# Tuning a two-helix minibinder against a flagellar assembly protein

A loop phenylalanine offers its aromatic ring to binders at this site on the flagellar assembly protein T middle domain-containing protein from *Undibacterium jejuense*. Around it lie leucines, charged side chains and exposed backbone. Nothing here is measured: every structure and every effect on binding is a model's prediction.

Target sequence: MTFVSGFCAAQALIPARDSGRSVLLTGFAVAHPTQLIDIDDIALGFPRELARRLEQGQQFSVRSTPELLSFNWQLNPPTPKMLAQVAETYKARYVISGDVRNAGIRIQPLMFGLWEKKIRALDVEIYVYDAQAGTLIESFKFTGSATGDVLVGKDYSFDGEAFRFTPFGKAIDDLIEQSAQAISSRLIVRP

Starting binder, 65 residues: ERRRERLLKLLEEFNRGFREFIFELWRKIDEEDDKELVESYFEIYAEYVRFRRRIVKLFKRLLRR

The two are predicted to dock like this:
């Protein structure tokens, strides 16, 4: 006589079966927020879209926790004890976090200054941990860039269609896809 | 102009202080064995990240004016 409503059976118990492919994806830290005054929410949007792409192949169960950031993990990596605490608290085997290192616009003069080429790059470092083992699997470095008129000087939302169609928005979308493919390939071969 | 430069400098200084505070919270989590205190540190961490996001949004609105 331990019945609950009729839908709580196998579906409620499956999360433990996916613990080998369970992923916690944190929010991304932004090293230089002044470089992103024209785009809201990239620290939330990038990992959210990355999580969506990782789940898309049905190989991983991804939980997002944007309130957990990886500030200075490249200099002060989490210890096995800290990783174990995160894994237990969030019921995840893998912890993925990242830093937006640069998002600045560089102006490259051409023809002795007669023309200008604007380049905007997003430099992202992504850390993938096996939090239950307490070990770093890989630290990825990705760069996405766009040229032309990449400064919008406007209030873009990361999720907005207007941002999506900018050269920079397209470059970021490609970068997210690259990141998802690299992470998925690295993790899917693990036992 | 000069107001914009001052606001950009203040935002950078705020972000630096925020990173230093978050780094100390991580150290406390690493040093602490009491699970209830660790949970409290994670809660404070989350609230501070939310607060920082509100501040950054305010600075961006001021810079866009």
């Amino acid at each position: 006589m331990t019945f609950v409503s009729g839908f709580c059976a196998a579906q409620a118990l499956i999360p433990a079966r996916d613990s080998g492919r369970s992923v916690l994806l944190t929010g991304f830290a932004v090293a230089h927020p002044t470089q992103l005054i024209d785009i809201d929410d990239i620290a939330l949007g990038f990992p959210r879209e990355l999580a969506r792409r990782l789940e898309q192949g049905q190989q991983f169960s991804v939980r997002s926790t944007p309130e957990l950031l990886s500030f200075n993990w490249q200099l002060n990596p989490p210890t096995p004890k800290m990783l174990a605490q995160v894994a237990e608290t969030y019921k995840a085997r893998y912890v993925i976090s990242g830093d937006v290192r640069n998002a600045g616009i560089r102006i490259q003069p051409l023809m002795f200054g007669l023309w200008e080429k604007k380049i905007r790059a997003l430099d992202v470092e992504i850390y993938v941990y096996d939090a239950q083992a307490g070990t770093l699997i890989e630290s990825f470095k990705f760069t996405g860039s766009a040229t032309g008129d990449v400064l919008v000087g406007k209030d873009y939302s990361f999720d907005g269609e207007a941002f999506r169609f900018t050269p920079f928005g397209k470059a970021i979308d490609d970068l997210i896809e690259q990141s998802a493919q690299a992470i998925s390939s690295r993790l899917i071969v693990r036992p | 102009e000069r107001r914009r430069e001052r606001l950009l400098k203040l935002l950078e200084e705020f972000n630096r202080g925020f990173r230093e505070f978050i780094f100390e919270l991580w150290r406390k989590i690493d040093e602490e064995d009491d699970k209830e205190l660790v949970e409290s540190y994670f809660e404070i961490y989350a609230e501070y990240v939310r607060f920082r996001r509100r501040i950054v949004k305010l600075f961006k609105r001021l810079l866009r004016r």

The binder's first helix runs past target P33, T34 and F71 to M82. Its second returns along target L68 and E67 toward I37. Each variant applies one or two swaps to the reference, the best design so far.

## R19K + Y45Q

With R19K in the first helix and Y45Q in the second, the binder is predicted to bind more tightly. Q45 keeps the tyrosine's hydrogen bond to the target L69 backbone and adds one to target Q74, while K19 rests on target W73 instead of F71. A slimmer polar group may suit position 45, but neither swap is tested alone. Both enter the reference.

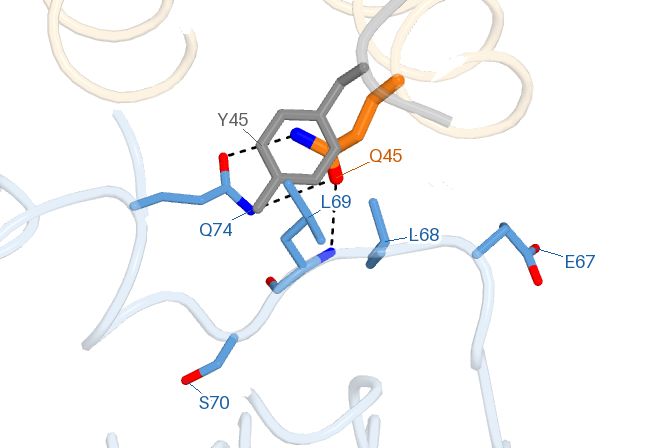
Y45Q near target E67, L68, L69 and Q74, with the old side chain gray, the new one orange and target residues blue. In every panel, a dashed line is a polar contact in that particular model; only those that persist from model to model count as bonds in the text.

## D30Q + K35H

This pair is predicted to bind far more weakly. In the reference, D30 makes a backbone hydrogen bond to target K81, and K35 forms a salt bridge with target E88. Removing charges that complement this target helix may be costly, but the variant has no reliable placement to inspect.

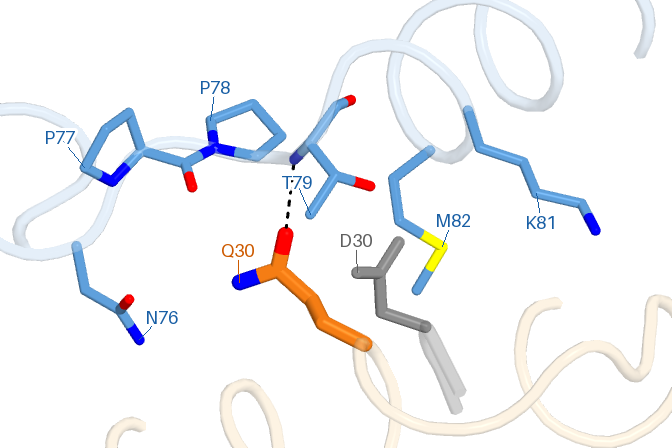
D30Q beside target T79, K81 and M82.

## L11R + R64S

Predicted binding is also much weaker for L11R + R64S, and the model cannot settle on a complex. Binder L11 normally lies against target P33 and T34, while R64 pairs with target D155. Putting charge into a nonpolar contact could hurt, as could deleting the salt bridge.

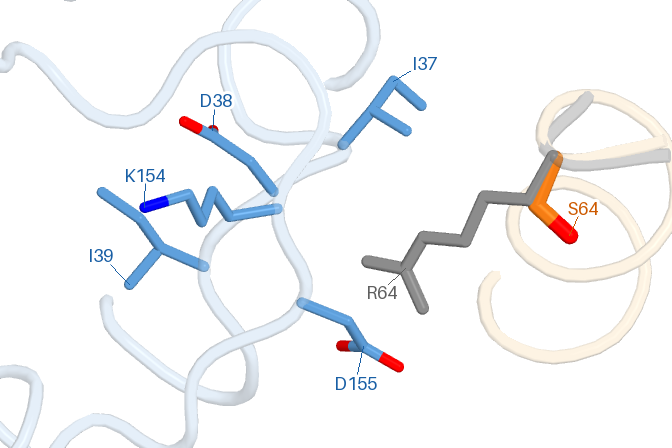
R64S, laid onto the earlier design's pose, near target I37, K154 and D155.

## N15H + K19R

Together, these first-helix swaps are predicted to make the design bind more weakly. H15 still touches target P33, but its hydrogen bond goes to the backbone of V30 instead of A31. Both new side chains meet target W73, and binder L63 leaves target I37. The contacts do not reveal which swap is responsible.

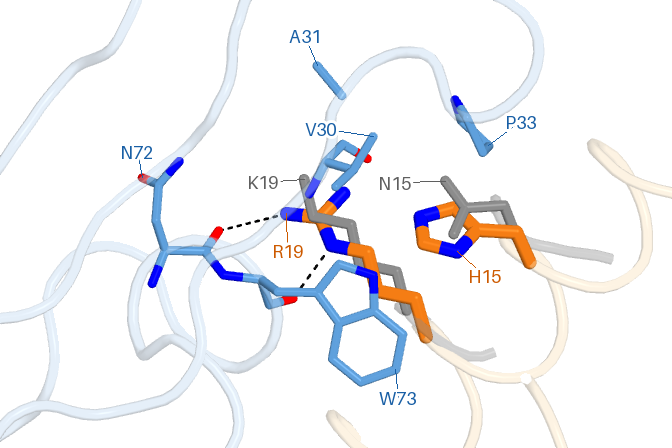
N15H and K19R with target V30, A31, P33 and W73.

## L8F + K60R

The L8F + K60R variant is predicted to bind more weakly. F8 touches target T34, as leucine does. R60 stays against target I37, adding hydrogen bonds to the I37 and K154 backbones and a salt bridge with D40. These apparent gains leave the decline unexplained.

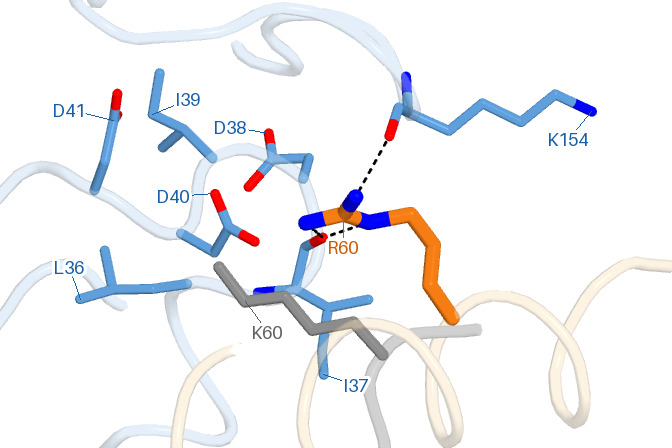
K60R among target I37, D40 and K154.

## L11S + N15T

Swapping in serine and threonine gives a design predicted to bind much more weakly, with no trustworthy bound structure. In the reference, L11 and N15 both cover target P33, and N15 bonds to the target A31 backbone. Short polar replacements may lack the reach for this patch, and neither is a strong helix former.

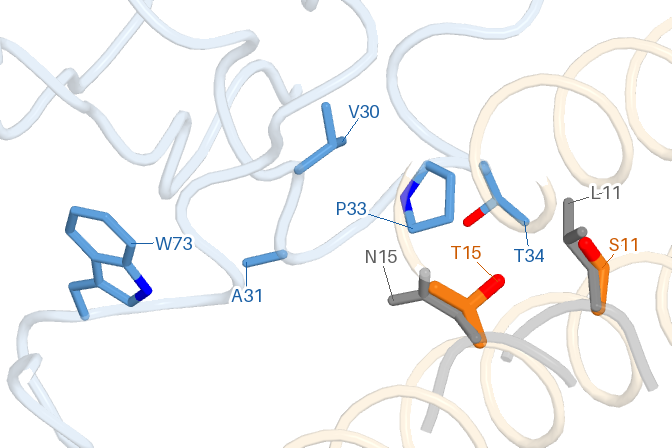
L11S and N15T opposite target A31, P33 and T34.

## R53K + K60F

These second-helix swaps are predicted to weaken binding sharply. Beforehand, R53 leans on target L44 and K60 on target I37; afterward, the binder's position is uncertain. Lysine has less reach than arginine, and phenylalanine removes a positive charge near target D40, so either could contribute.

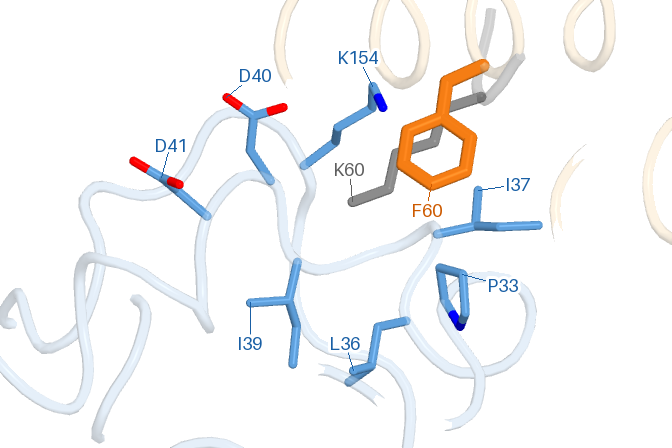
K60F near target L36, I37 and D40.

## R52Y

R52Y, in the second helix, is predicted to bind more tightly. The arginine only grazes target V30, and the tyrosine has no lasting target contact. Elsewhere, binder R53 regains a hydrogen bond to the target P66 backbone, and binder K57 meets target D40 and forms a salt bridge with D41. The benefit may be indirect, perhaps through less charge repulsion in an arginine-rich stretch. Y52 joins the reference.

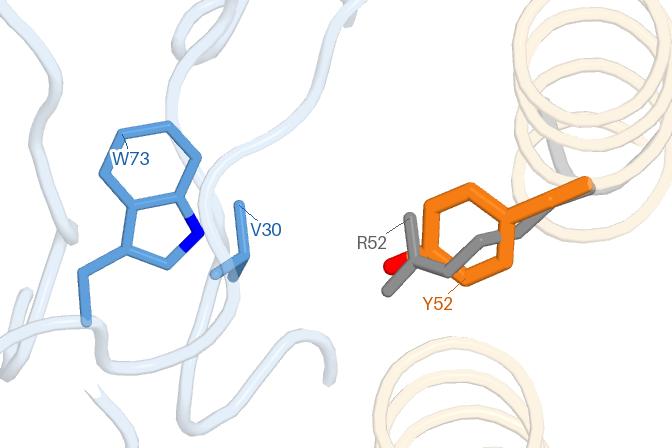
R52Y with target V30 and W73.

## D30E + K60I

The design carrying D30E + K60I is predicted to bind more weakly. E30 hydrogen-bonds to target T79 but loses the backbone bond to K81. I60 still touches target I37, yet has no amino group to replace lysine's bonds to the L36 and I39 backbones. Either loss could outweigh the new contacts.

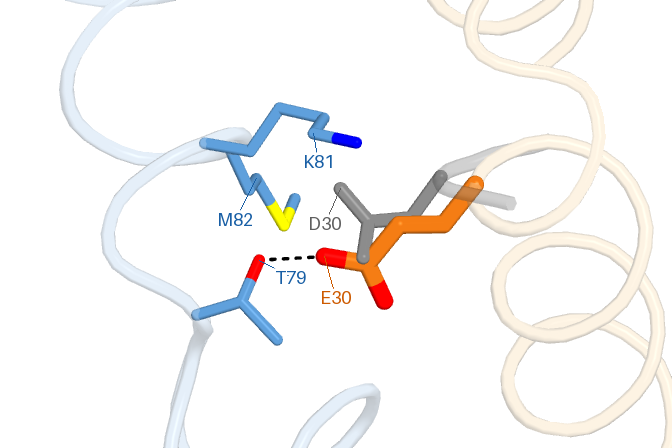
D30E beside target T79, K81 and M82.

## L11F

On its own, L11F is predicted to bind far more weakly. The ring keeps leucine's contacts with target P33 and T34 and also reaches I37, but binder N15 loses its hydrogen bond to the target V30 backbone. Extra bulk may disturb how this helix sits, although the contact changes look modest for so large a drop.

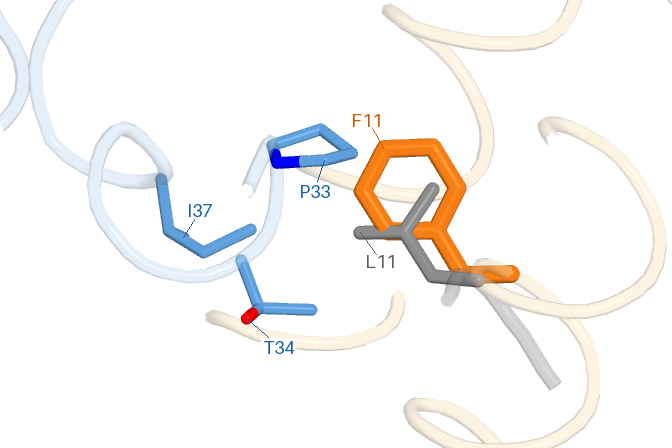
L11F against target P33, T34 and I37.

## N15Y

Tyrosine at binder position 15 makes predicted binding much weaker. It preserves the bond to the target V30 backbone and presses against V30, P33 and F71. However, the binder shifts, and its L11 lifts off target P33 and T34. The large ring seems to fit only at its neighbor's expense.

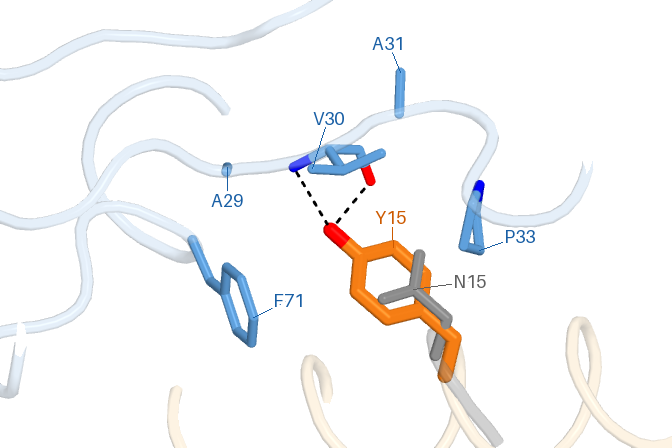
N15Y among target V30, P33 and F71.

## D30Q

Tested alone, D30Q is predicted to bind more weakly. Glutamine stays on target M82 but gives up the backbone hydrogen bond to K81. Glutamate loses that bond too, which suggests that aspartate's short length matters, and not just its charge. The drop is milder than with D30Q + K35H, though the reference has changed since.

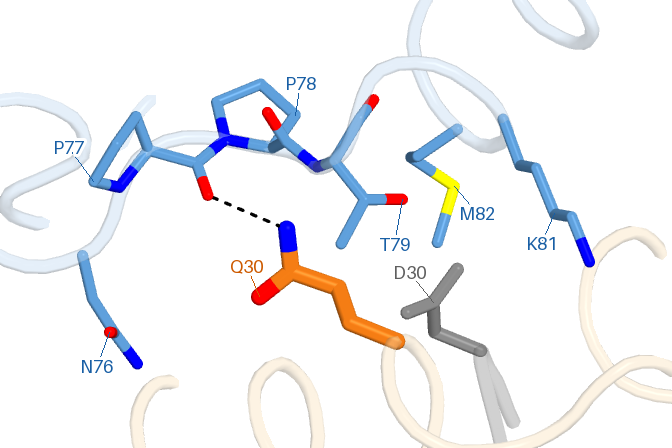
D30Q alongside target T79, K81 and M82.

## F18I + D33Y

Weaker binding is predicted for F18I + D33Y. In the binder's loop, Y33 turns a glancing contact with target K81 into a fuller one and hydrogen-bonds to target Q85. Meanwhile, I18 loses the phenylalanine's hold on target L69, and binder D30 loses its bond to target K81. The loop's gains apparently fail to compensate.

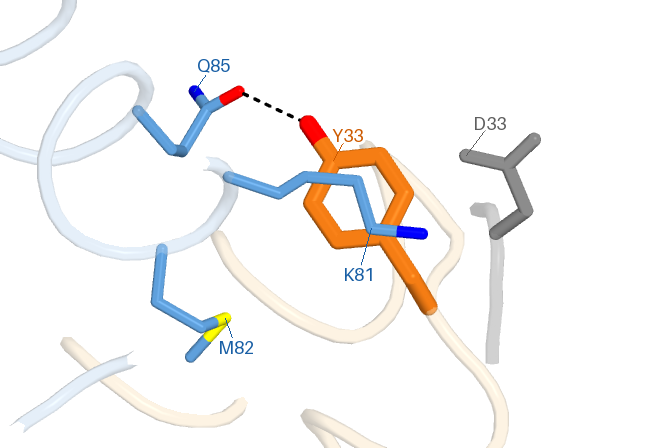
D33Y near target K81, M82 and Q85.

## E47Y

E47Y is predicted to bind about as tightly as the reference, and is not kept. Neither side chain at this second-helix position touches the target consistently, which probably explains why such different chemistry is tolerated.

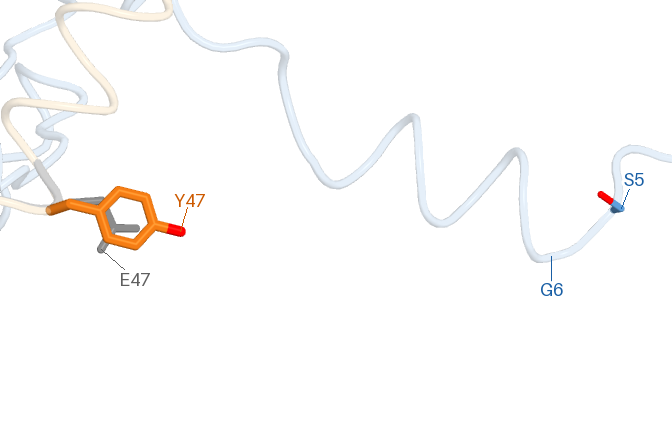
E47Y with target S5 and G6.

## F23Y + E32T

This pair leaves predicted binding essentially unchanged. The ring at binder position 23 moves from target N76 to L75, and T32 adds a backbone hydrogen bond to target K81. Binder K35 loses its salt bridge with target E88, so gains and losses may cancel. The reference stays as it is.

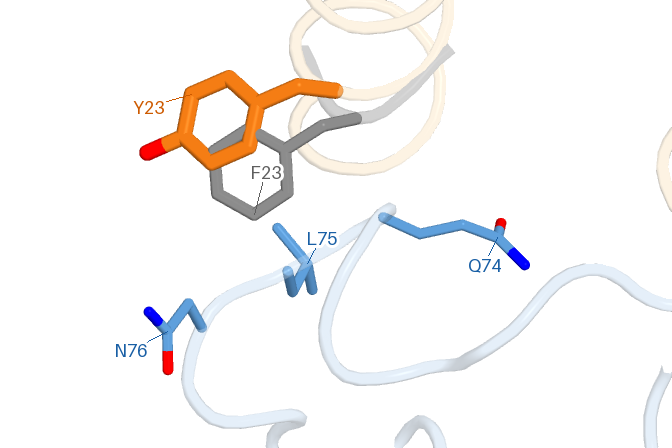
F23Y beside target Q74, L75 and N76.

## N15W

The N15W variant is predicted to bind far more weakly. Like tyrosine, tryptophan keeps the bond to the target V30 backbone and reaches F71, but displaces the binder. Binder L11 leaves target P33 and T34, and binder F18 leaves target L69. Excess size is again the likely cause.

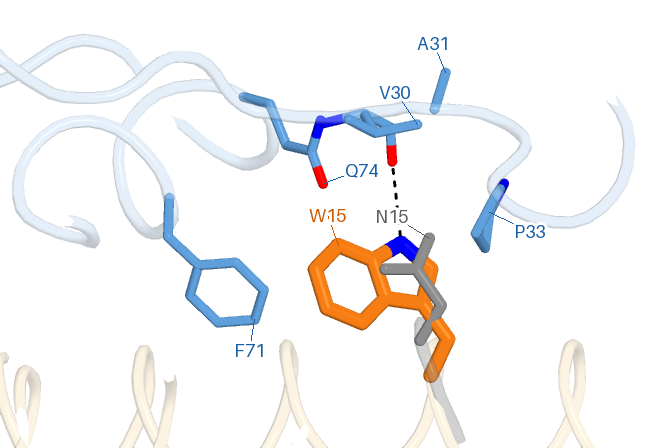
N15W among target V30, P33 and F71.

## N15H

N15H alone is predicted to bind more tightly and becomes the reference. Histidine retains asparagine's bond to the target V30 backbone and its contact with P33, while adding F71. Binder L11 slips off target P33, but binder F18 gains target F71, and binder W26 gains target L68 and a bond to the L69 backbone.

This smaller ring appears to reach target F71 without displacing the binder. The decline with N15H + K19R may therefore reflect K19R, or the absence of Y52 at that stage.

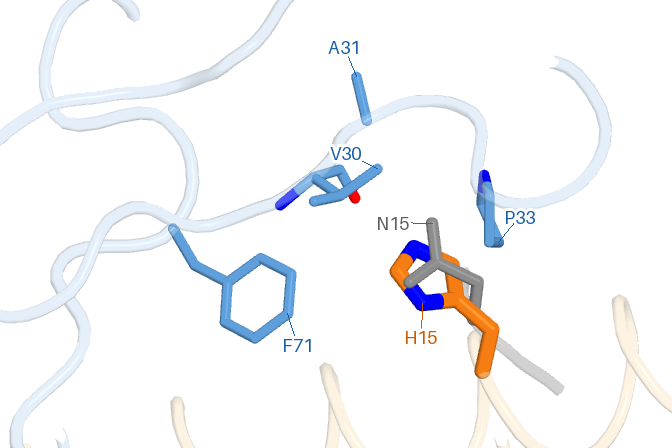
N15H with target V30, A31, P33 and F71.

## R19K + Y45Q + R52Y + N15H

The best design combines these four swaps. It is predicted to bind far more tightly than the start, and its interface is modelled with confidence.

Final sequence: ERRRERLLKLLEEFHRGFKEFIFELWRKIDEEDDKELVESYFEIQAEYVRFYRRIVKLFKRLLRR

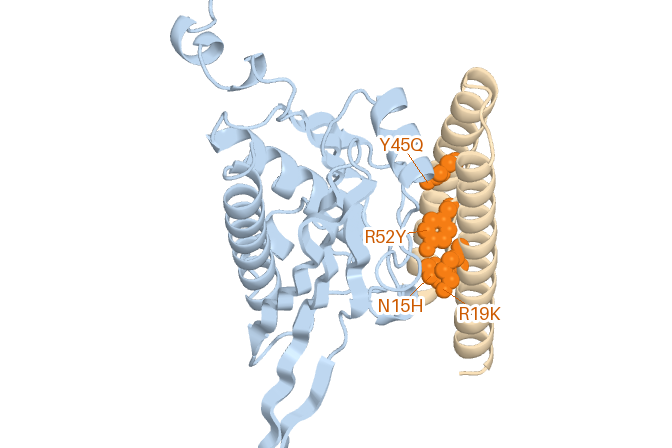
The whole final complex, with the target pale blue, the binder pale orange and side chains that differ from the start as orange spheres.

## What this target wants

The predictions favor a nonpolar center. Binder F18, I22 and F23 gather around target F71, while binder W26 and F42 cover target L68 and V86. Several of these are never varied, so their roles rest on the modelled structure alone.

Around that center, they favor polar side chains that meet exposed target backbone: histidine at binder position 15 for V30, glutamine at 45 for L69, arginine at 53 for P66, and lysine at 60 for L36 and I39. A short aspartate at binder position 30 suits target T79 and K81. Positive residues along the second helix complement the target's acids, pairing K35 with target E88, R50 with E67, K57 with D41, and R64 with D40 and D155.

The predictions argue against crowding target P33, where leucine fares best at binder position 11 and tyrosine or tryptophan at 15 appears too large. Variants that remove the charge from binder K35, K60 or R64 also fare poorly, though each carries a second swap. Added contacts alone are a poor guide here: the favored side chains fit while leaving the rest of the binder seated.